# Fitting an antibody to a SnoaL-like domain

A site that mixes greasy side chains with charged ones poses a chemical problem: a binder must cover the former without stranding the latter away from water. Here the site belonged to a SnoaL-like domain-containing protein from an unclassified Phenylobacterium, and the binder was an antibody Fv. All structures and binding outcomes were predicted from models, not measured.

Target: MSTATLQVPSAQAAMKAAFDRYHVGWETRDAARIASLHSIDSVFLLHDGSPAVVGRENIRRHVEGLFETYPGLAFEPAHRTLFGDGRWVFDYTMVLGSADKKARVKMVDVVDVNAAGEVTRKEVFLDPAEAQAALAGAGLA

Starting Fv: VH: QVQLQQSGAELARPGASVKLSCKASGYTSTFDSVQWLKQRPGQGLEWIGAIYSFFSTTKFTQKFKDKATLTADKSSTTAYMQLSSLASEDSAVYYCARFDPGLSSIAYWGQGTTLTVSS VL: QAVVTQESALTTSPGETVTLTCRSSTGAVTEDHRANWVQEKPDHLFTGLIGGTSNRTPGVPARFSGSLIGDKAALIITGAQTEDEAIYFCALRYGLIWVFGGGTKLTVL

Predicted complex (target, then binder):
């Protein structure tokens, strides 16, 4: 029988809390809530050749456009999220399209979080050729 | 303000292809989508399709899905529509327009490109 | 495919209120159709006036408003002016596809 080890609150536990809070807006399709959890100068970058979206208000408009354009847009976690100090890495599948024809695109986010728990940088990584093929197969490209 | 400048008039033969362009200026830090429309003389507008900055995804009216191909050059803020297997019914004025998702509006329109298909 | 139907022509006078309507072949027009109104003036000058049923594009005069009335979308011009003489197109969204009406020619005499 060992004595209880003193546990210093971990950066991973804080990062998991920030991760969970951040993703409520994505689950509820709430662009204003998502944007409120980005810092004022936050950067969102999709690695498909698109330019970065810079600033909380621009991110809000971008996310509104995604939800307006794609009512069925959804995300399926791969349950391999890594929580670090000031950063999480999130492995998931984006699902896009109609009930009849769905594109499924594998993605990884690398996300920087400040001490206030705000996202300061979100980079979304994917294989653009595989994404294009999936979208074409669903009639979206 | 957003301004859309379309390429000049085109004359083509039946069976050929043509590529029309649409360049945006006054663009904010957010690139949304470019809509494409057709208007034949004395006829209403037909929505052809759209290309979105999100993964360069596209959507088409069924009639045009095998007729039109949409592409974009994000670095030059230019969108393109290629029309293939041209026939006389493809003679029309073609418009590009920008969708504003905050207004749910096809708000800003180009000046149109006239395509004439003749033998 | 759905058909969007508009009056072919309407005549009004300066200062009068005129209502243009937009009907869907699939049933009642709802907010999900994102009703749009687009003005065409001579020499193919197109301006988006209203989107999402009632959202006025910045710079569009306040006399233009949009709403749902009964089963239809409506463009209301309150106090029509001579420069409002134009063709007005309605567009409705079905899923991710837009369908345009035939346009209403508004004459202001």
């Amino acid at each position: 029988m060992s004595t209880a080890t003193l546990q210093v609150p971990s950066a991973q536990a804080a990062m998991k809390a920030a991760f969970d809070r951040y993703h409520v807006g994505w689950e509820t399709r709430d662009a204003a809530r998502i944007a409120s959890l980005h810092s004022i100068d936050s950067v969102f970058l999709l690695h498909d050749g698109s330019p970065a979206v810079v600033g909380r208000e621009n991110i809000r408009r971008h996310v509104e456009g995604l939800f307006e354009t794609y009512p069925g847009l959804a995300f399926e976690p791969a349950h391999r999220t890594l929580f670090g100090d000031g950063r999480w890495v999130f492995d998931y599948t984006m699902v896009l399209g109609s009930a009849d024809k769905k594109a499924r695109v594998k993605m990884v986010d690398v996300v920087d979080v400040n001490a206030a728990g705000e996202v300061t940088r979100k980079e979304v990584f994917l294989d653009p050729a595989e994404a294009q093929a999936a979208l074409a197969g669903a009639g979206l490209a | 303000q957003v301004q859309l400048q379309q390429s000049g008039a085109e004359l083509a033969r039946p069976g050929a292809s043509v590529k029309l362009s649409c360049k945006a200026s006054g663009y904010t830090s957010t690139f949304d989508s470019v809509q494409w429309l057709k208007q034949r003389p004395g006829q209403g507008l037909e929505w052809i399709g759209a290309i979105y900055s999100f993964f360069s995804t596209t959507k088409f009216t069924q009639k045009f899905k095998d007729k039109a191909t949409l592409t974009a050059d994000k670095s030059s803020t230019t969108a393109y529509m290629q029309l293939s297997s041209l026939a006389s019914e493809d003679s029309a004025v073609y418009y590009c327009a920008r969708f504003d998702p905050g207004l749910s509006s096809i708000a800003y329109w180009g000046q149109g490109t006239t395509l004439t298909v003749s033998s | 495919q759905a058909v969007v139907t508009q009056e072919s022509a309407l005549t009004t006078s300066p200062g009068e209120t005129v209502t243009l309507t937009c009907r869907s072949s699939t049933g009642a027009v709802t907010e999900d159709h994102r009703a749009n109104w687009v003005q065409e003036k001579p020499d193919h000058l197109f301006t988006g006036l209203i989107g999402g049923t009632s959202n006025r594009t910045p710079g569009v005069p306040a006399r233009f408003s949009g709403s749902l009335i009964g089963d239809k979308a409506a463009l209301i011009i309150t106090g029509a002016q001579t420069e409002d003489e134009a063709i007005y197109f309605c567009a409705l969204r079905y899923g991710l596809i837009w369908v345009f009406g035939g346009g209403t020619k508004l004459t202001v005499l």

Each step altered the template, meaning the best design so far. Numbering runs sequentially along each chain. Antibody residues are marked heavy or light; unmarked residues are the target's.

## 1. Heavy P101->Q and light R34->N

These replacements shifted predicted binding very unfavorably. Heavy P101, in CDR-H3, had rested against G65, while light R34, in CDR-L1, formed a salt bridge with E68. No reliable pose emerged. Losing proline's rigidity or arginine's charge could each have mattered.

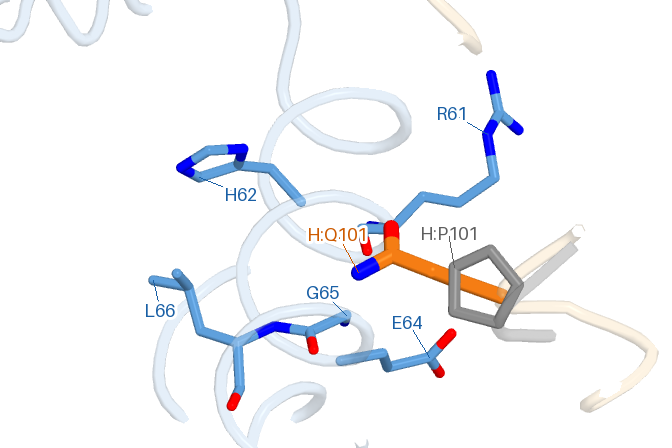
Heavy P101->Q overlaid on the earlier pose near E64, G65 and L66, with the old side chain gray, the new orange and target residues blue. Only one of the repeated predictions is pictured each time, with dashes for its possible hydrogen bonds; the text goes by what most predictions agree on, which may be fewer bonds.

## 2. Heavy Y52->D and F54->V

This binder was predicted to bind far more weakly than the template. In CDR-H2, heavy Y52 had leaned on T69, and heavy F54 on L46, L66, Y70 and M94. The variant could not be placed confidently; removing both rings probably left that largely hydrophobic patch poorly covered.

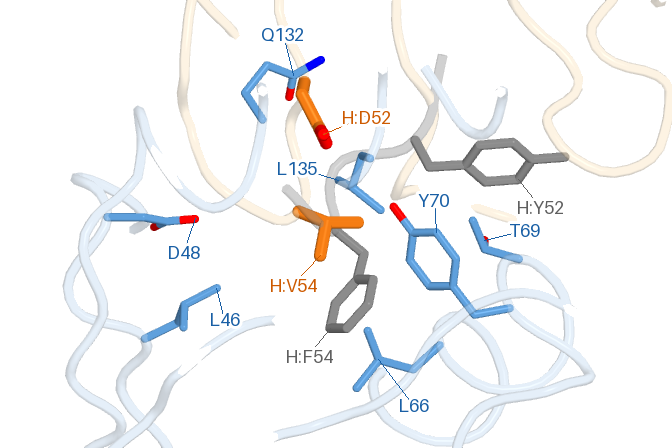
Heavy Y52->D and F54->V near L46, L66, T69 and Y70.

## 3. Heavy Y52->N and F55->Y

The modelled verdict was much poorer binding. Heavy F55 had sat among L46, M94, M107, L126, A131 and L135, greasy surroundings for an added hydroxyl. However, the heavy Y52 ring on T69 also went, and without a trustworthy pose the cause stayed open.

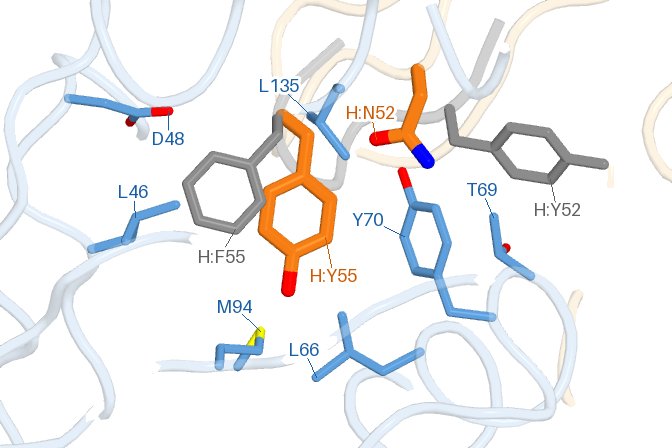
Heavy Y52->N and F55->Y near L46, T69, M94 and L135.

## 4. Heavy Y52->W and F54->R

Given these replacements, the model expected greatly diminished binding and found no convincing pose. Tryptophan may have crowded T69, or arginine may have carried an unpaired charge into the patch that heavy F54 had covered.

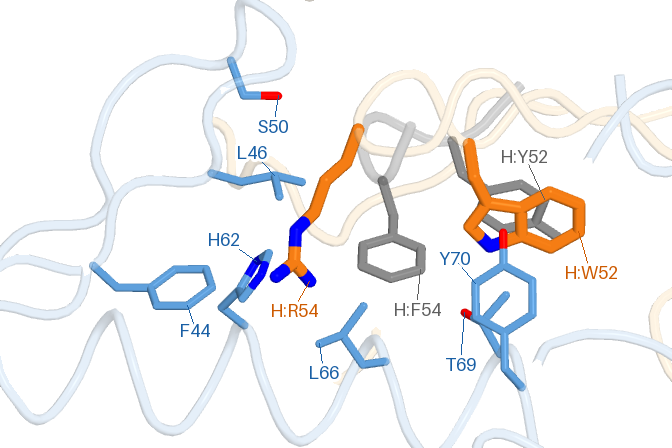
Heavy Y52->W and F54->R overlaid on the earlier pose near L46, L66, T69 and Y70.

## 5. Heavy F55->I

This variant was predicted to bind far more avidly and became the template. Isoleucine kept the backbone hydrogen bond to D48 and packed against D48, A131 and Q132, giving up the ring's reach to L46, M94 and M107. A smaller, branched side chain apparently let the loop sit more comfortably.

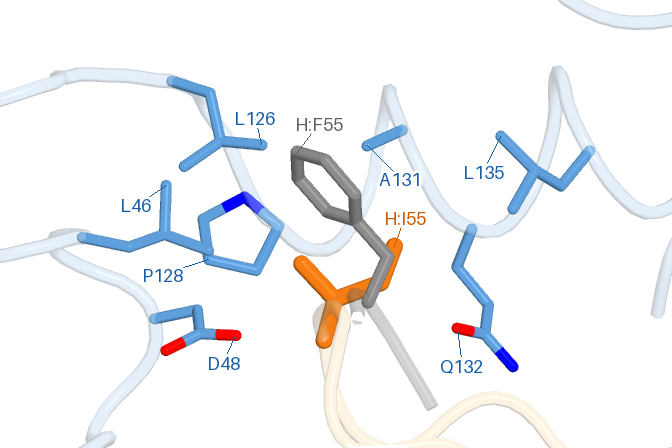
Heavy F55->I near D48, A131 and Q132.

## 6. Heavy T30->S and light G95->N

The pair boosted predicted affinity and was carried forward. Heavy position 30 merely went from grazing R61 to grazing H62. In CDR-L3, light N95 hydrogen-bonded to the G139 backbone, where glycine had made no lasting contact. Heavy K59 also gained packing on L140, and light L96 on T69. The new bond was a plausible contributor, though neither replacement was tested alone.

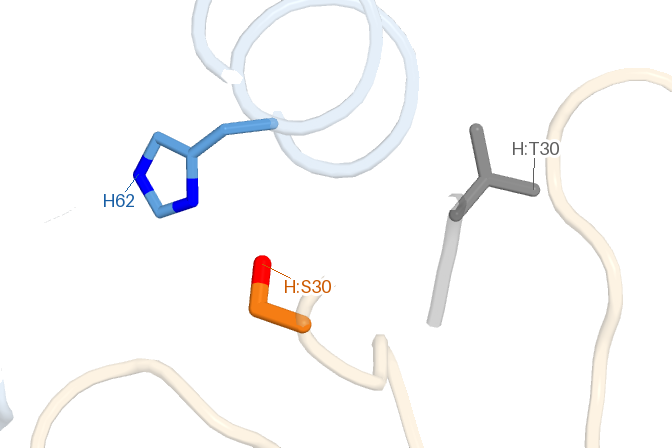
Heavy T30->S near H62, with the old binder overlaid on the new pose.

## 7. Heavy F99->L and light R34->M

These replacements moved predicted binding in an unfavorable direction. Both original residues had packed against E68. Heavy L99 lost touch with it, while light M34 still packed there but could not form a salt bridge. The bridge from light R93 vanished too, suggesting that this glutamate's partners supported one another.

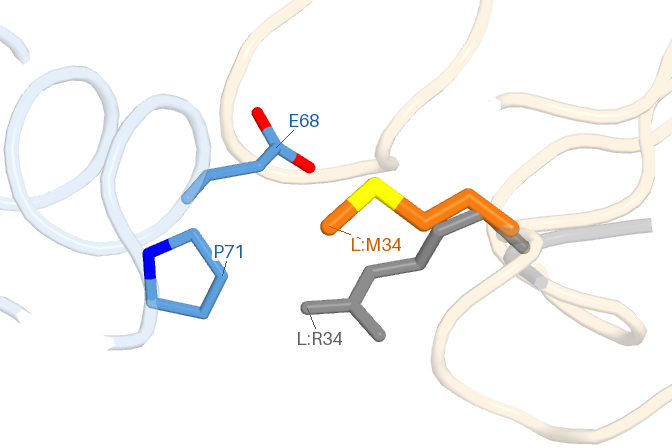
Light R34->M near E68 and P71.

## 8. Light R93->K

The lysine variant was predicted to bind more weakly. It retained the CDR-L3 salt bridge to E68 but lost arginine's hydrogen bond to that residue's backbone. The pose shifted, drawing heavy F54 off L126 and L135. Charge alone seemed insufficient, perhaps because arginine's broad guanidinium group can serve two acceptors at once.

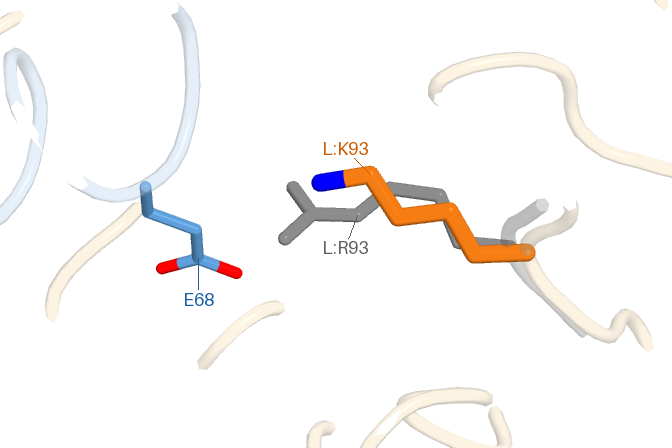
Light R93->K near E68, with the old binder overlaid on the new pose.

## 9. Heavy T58->G and light L96->I

The prediction came out at much poorer binding, with no dependable pose. Heavy T58 had only brushed A141, whereas light L96 packed against T69 and L140. Glycine might have loosened CDR-H2, or isoleucine's earlier branching might have spoiled that packing.

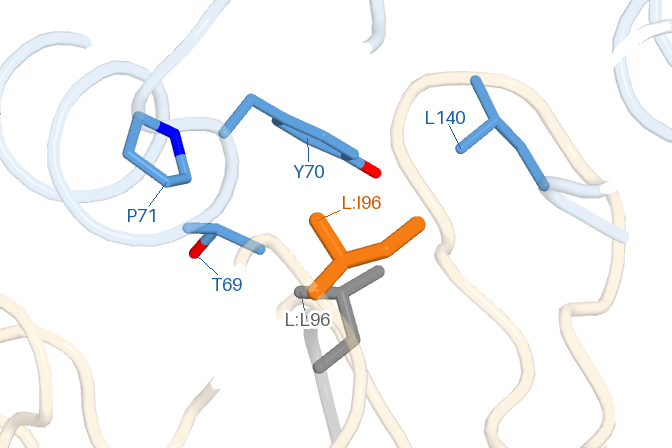
Light L96->I near T69, Y70 and L140.

## 10. Heavy Y27->F and D32->N

With these CDR-H1 replacements, the model expected improved binding, and both entered the template. Neither original residue had steady target contact, nor did heavy F27. Heavy N32 lightly touched G65, L66 and T69, while light R34 traded packing on E68 for a hydrogen bond to its backbone. Removing a negative charge near this acidic helix may have helped, but the two effects were not separated.

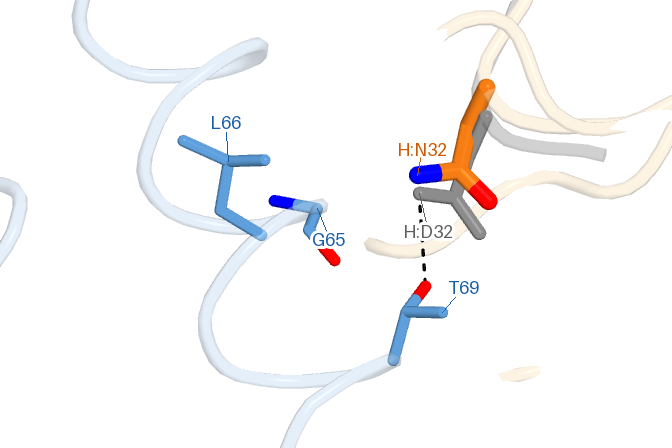
Heavy D32->N near G65, L66 and T69.

## 11. Heavy T57->S

This variant was predicted to bind less avidly. Threonine had packed against A141; serine, lacking its methyl group, instead touched L135 and hydrogen-bonded to Y70. Heavy K74 gained a salt bridge to D48, but heavy I55 left L126 and light R34 lost its bond to the E68 backbone. The new polar contacts apparently did not repay those losses.

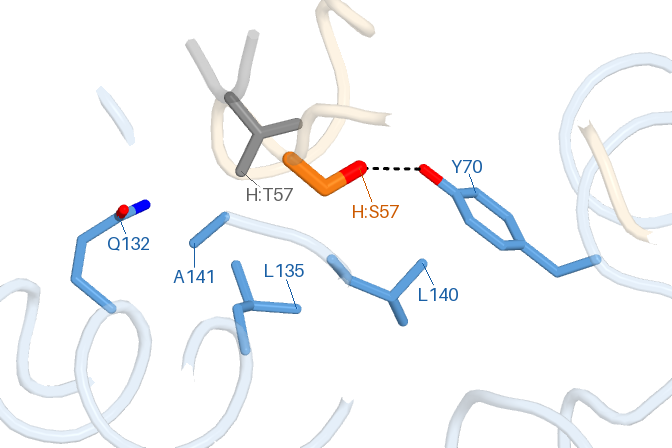
Heavy T57->S near Y70, L135 and A141.

## 12. Heavy N32->H and Y52->S

Together these compromised predicted affinity. Heavy H32 lost asparagine's faint contacts, and heavy S52 exchanged packing on T69 for a hydrogen bond to Y70. The binder shifted, pulling heavy F54 from L135 and heavy I55 from L126 and A131, which plausibly explained the decline.

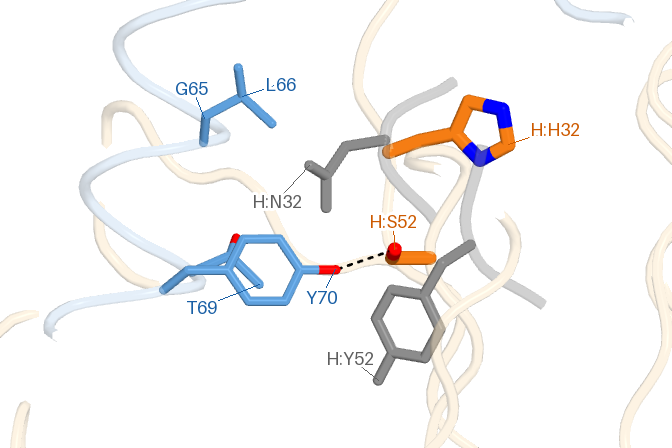
Heavy N32->H and Y52->S near G65, L66, T69 and Y70.

## 13. Heavy I55->F

Restoring phenylalanine shifted predicted binding sharply for the worse. The ring reached L46, M94 and M107 again, but isoleucine's backbone hydrogen bonds to D48 and Q132 disappeared, and heavy F54 lost L135. Since heavy F54 already covered that hydrophobic patch in the template, the two rings probably competed for room.

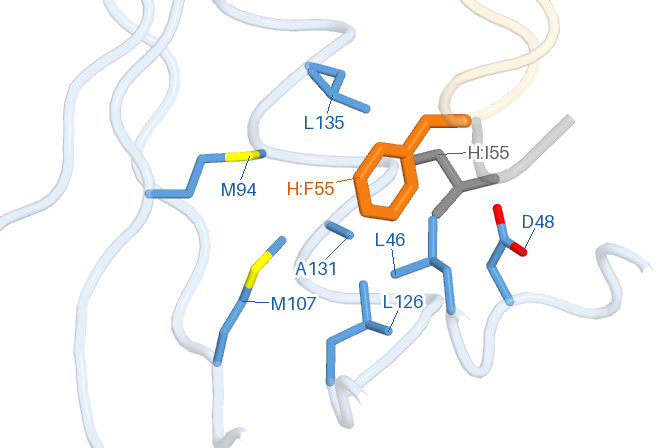
Heavy I55->F near L46, M94, M107 and L135.

## 14. Heavy T28->I and G102->P

This binder was computed to bind more weakly. Heavy T28, in CDR-H1, had hydrogen-bonded to R61, which isoleucine, with no hydroxyl, only skimmed. Heavy position 102 grazed E64 either way, though proline may have constrained CDR-H3. Heavy I55 also lost its bond to Q132.

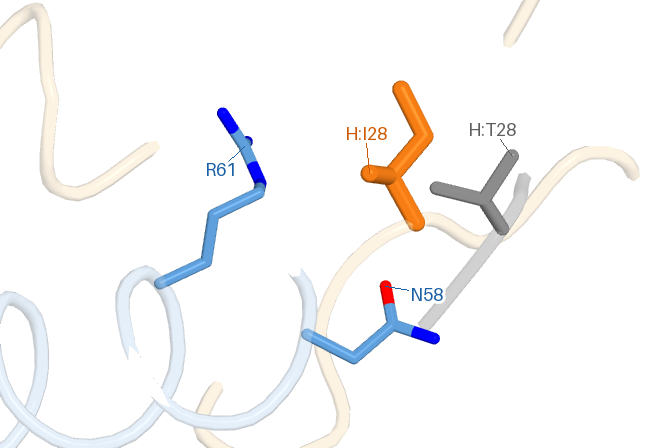
Heavy T28->I near N58 and R61.

## 15. Heavy S56->T and light R34->Y

The modelled result was far poorer binding, without a credible pose. Heavy S56 had scarcely touched Q132, while light R34 held E68 by both salt bridge and backbone hydrogen bond. Tyrosine could not supply that charge, although threonine might also have disturbed CDR-H2.

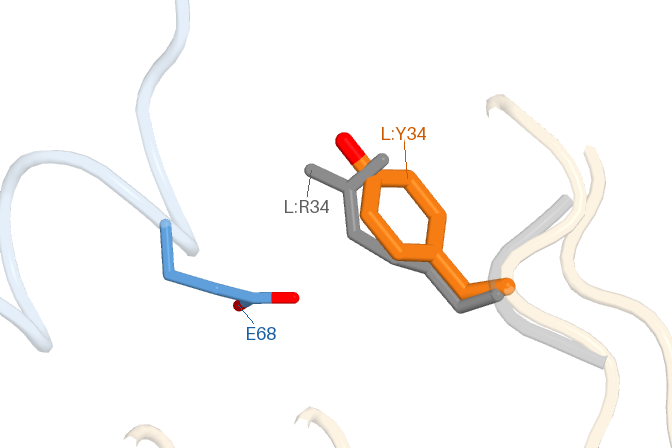
Light R34->Y overlaid on the earlier pose near E68.

## The resulting design

The best design came from step 10, carrying heavy Y27->F, T30->S, D32->N and F55->I, plus light G95->N. It had a confidently modelled interface and far better predicted binding than the start.

Final Fv: VH: QVQLQQSGAELARPGASVKLSCKASGFTSSFNSVQWLKQRPGQGLEWIGAIYSFISTTKFTQKFKDKATLTADKSSTTAYMQLSSLASEDSAVYYCARFDPGLSSIAYWGQGTTLTVSS VL: QAVVTQESALTTSPGETVTLTCRSSTGAVTEDHRANWVQEKPDHLFTGLIGGTSNRTPGVPARFSGSLIGDKAALIITGAQTEDEAIYFCALRYNLIWVFGGGTKLTVL

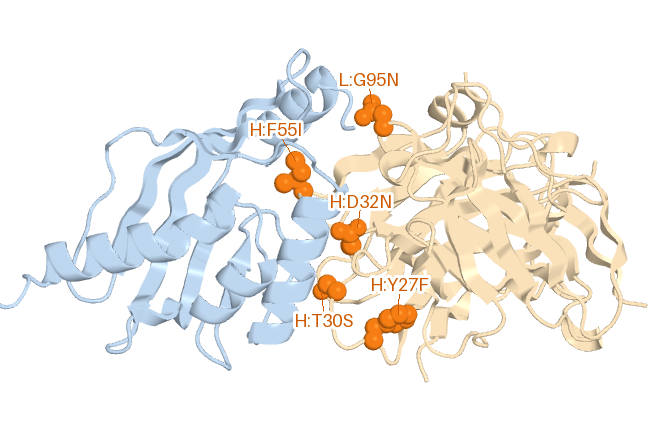
The final complex, with the target pale blue, the binder pale orange and side chains changed from the start as orange spheres.

## What this target wants

The predictions favored one aromatic ring, heavy F54, against L46, Y70, M94, M107 and L135, with a smaller isoleucine beside it at heavy 55. Around E68, they favored arginines at light 34 and 93, supported by heavy F99, P101 and S104. Heavy Y52 and light L96 covered T69. At the edges, the preferred design had threonines at heavy 28 and 57, meeting R61 and A141, and neutral asparagines at heavy 32 and light 95.

The clearest things to avoid, each tested singly, were phenylalanine at heavy 55, serine at heavy 57 and lysine at light 93. Every variant replacing heavy Y52, heavy F54 or light R34 also fared worse in the models, though always alongside a second replacement.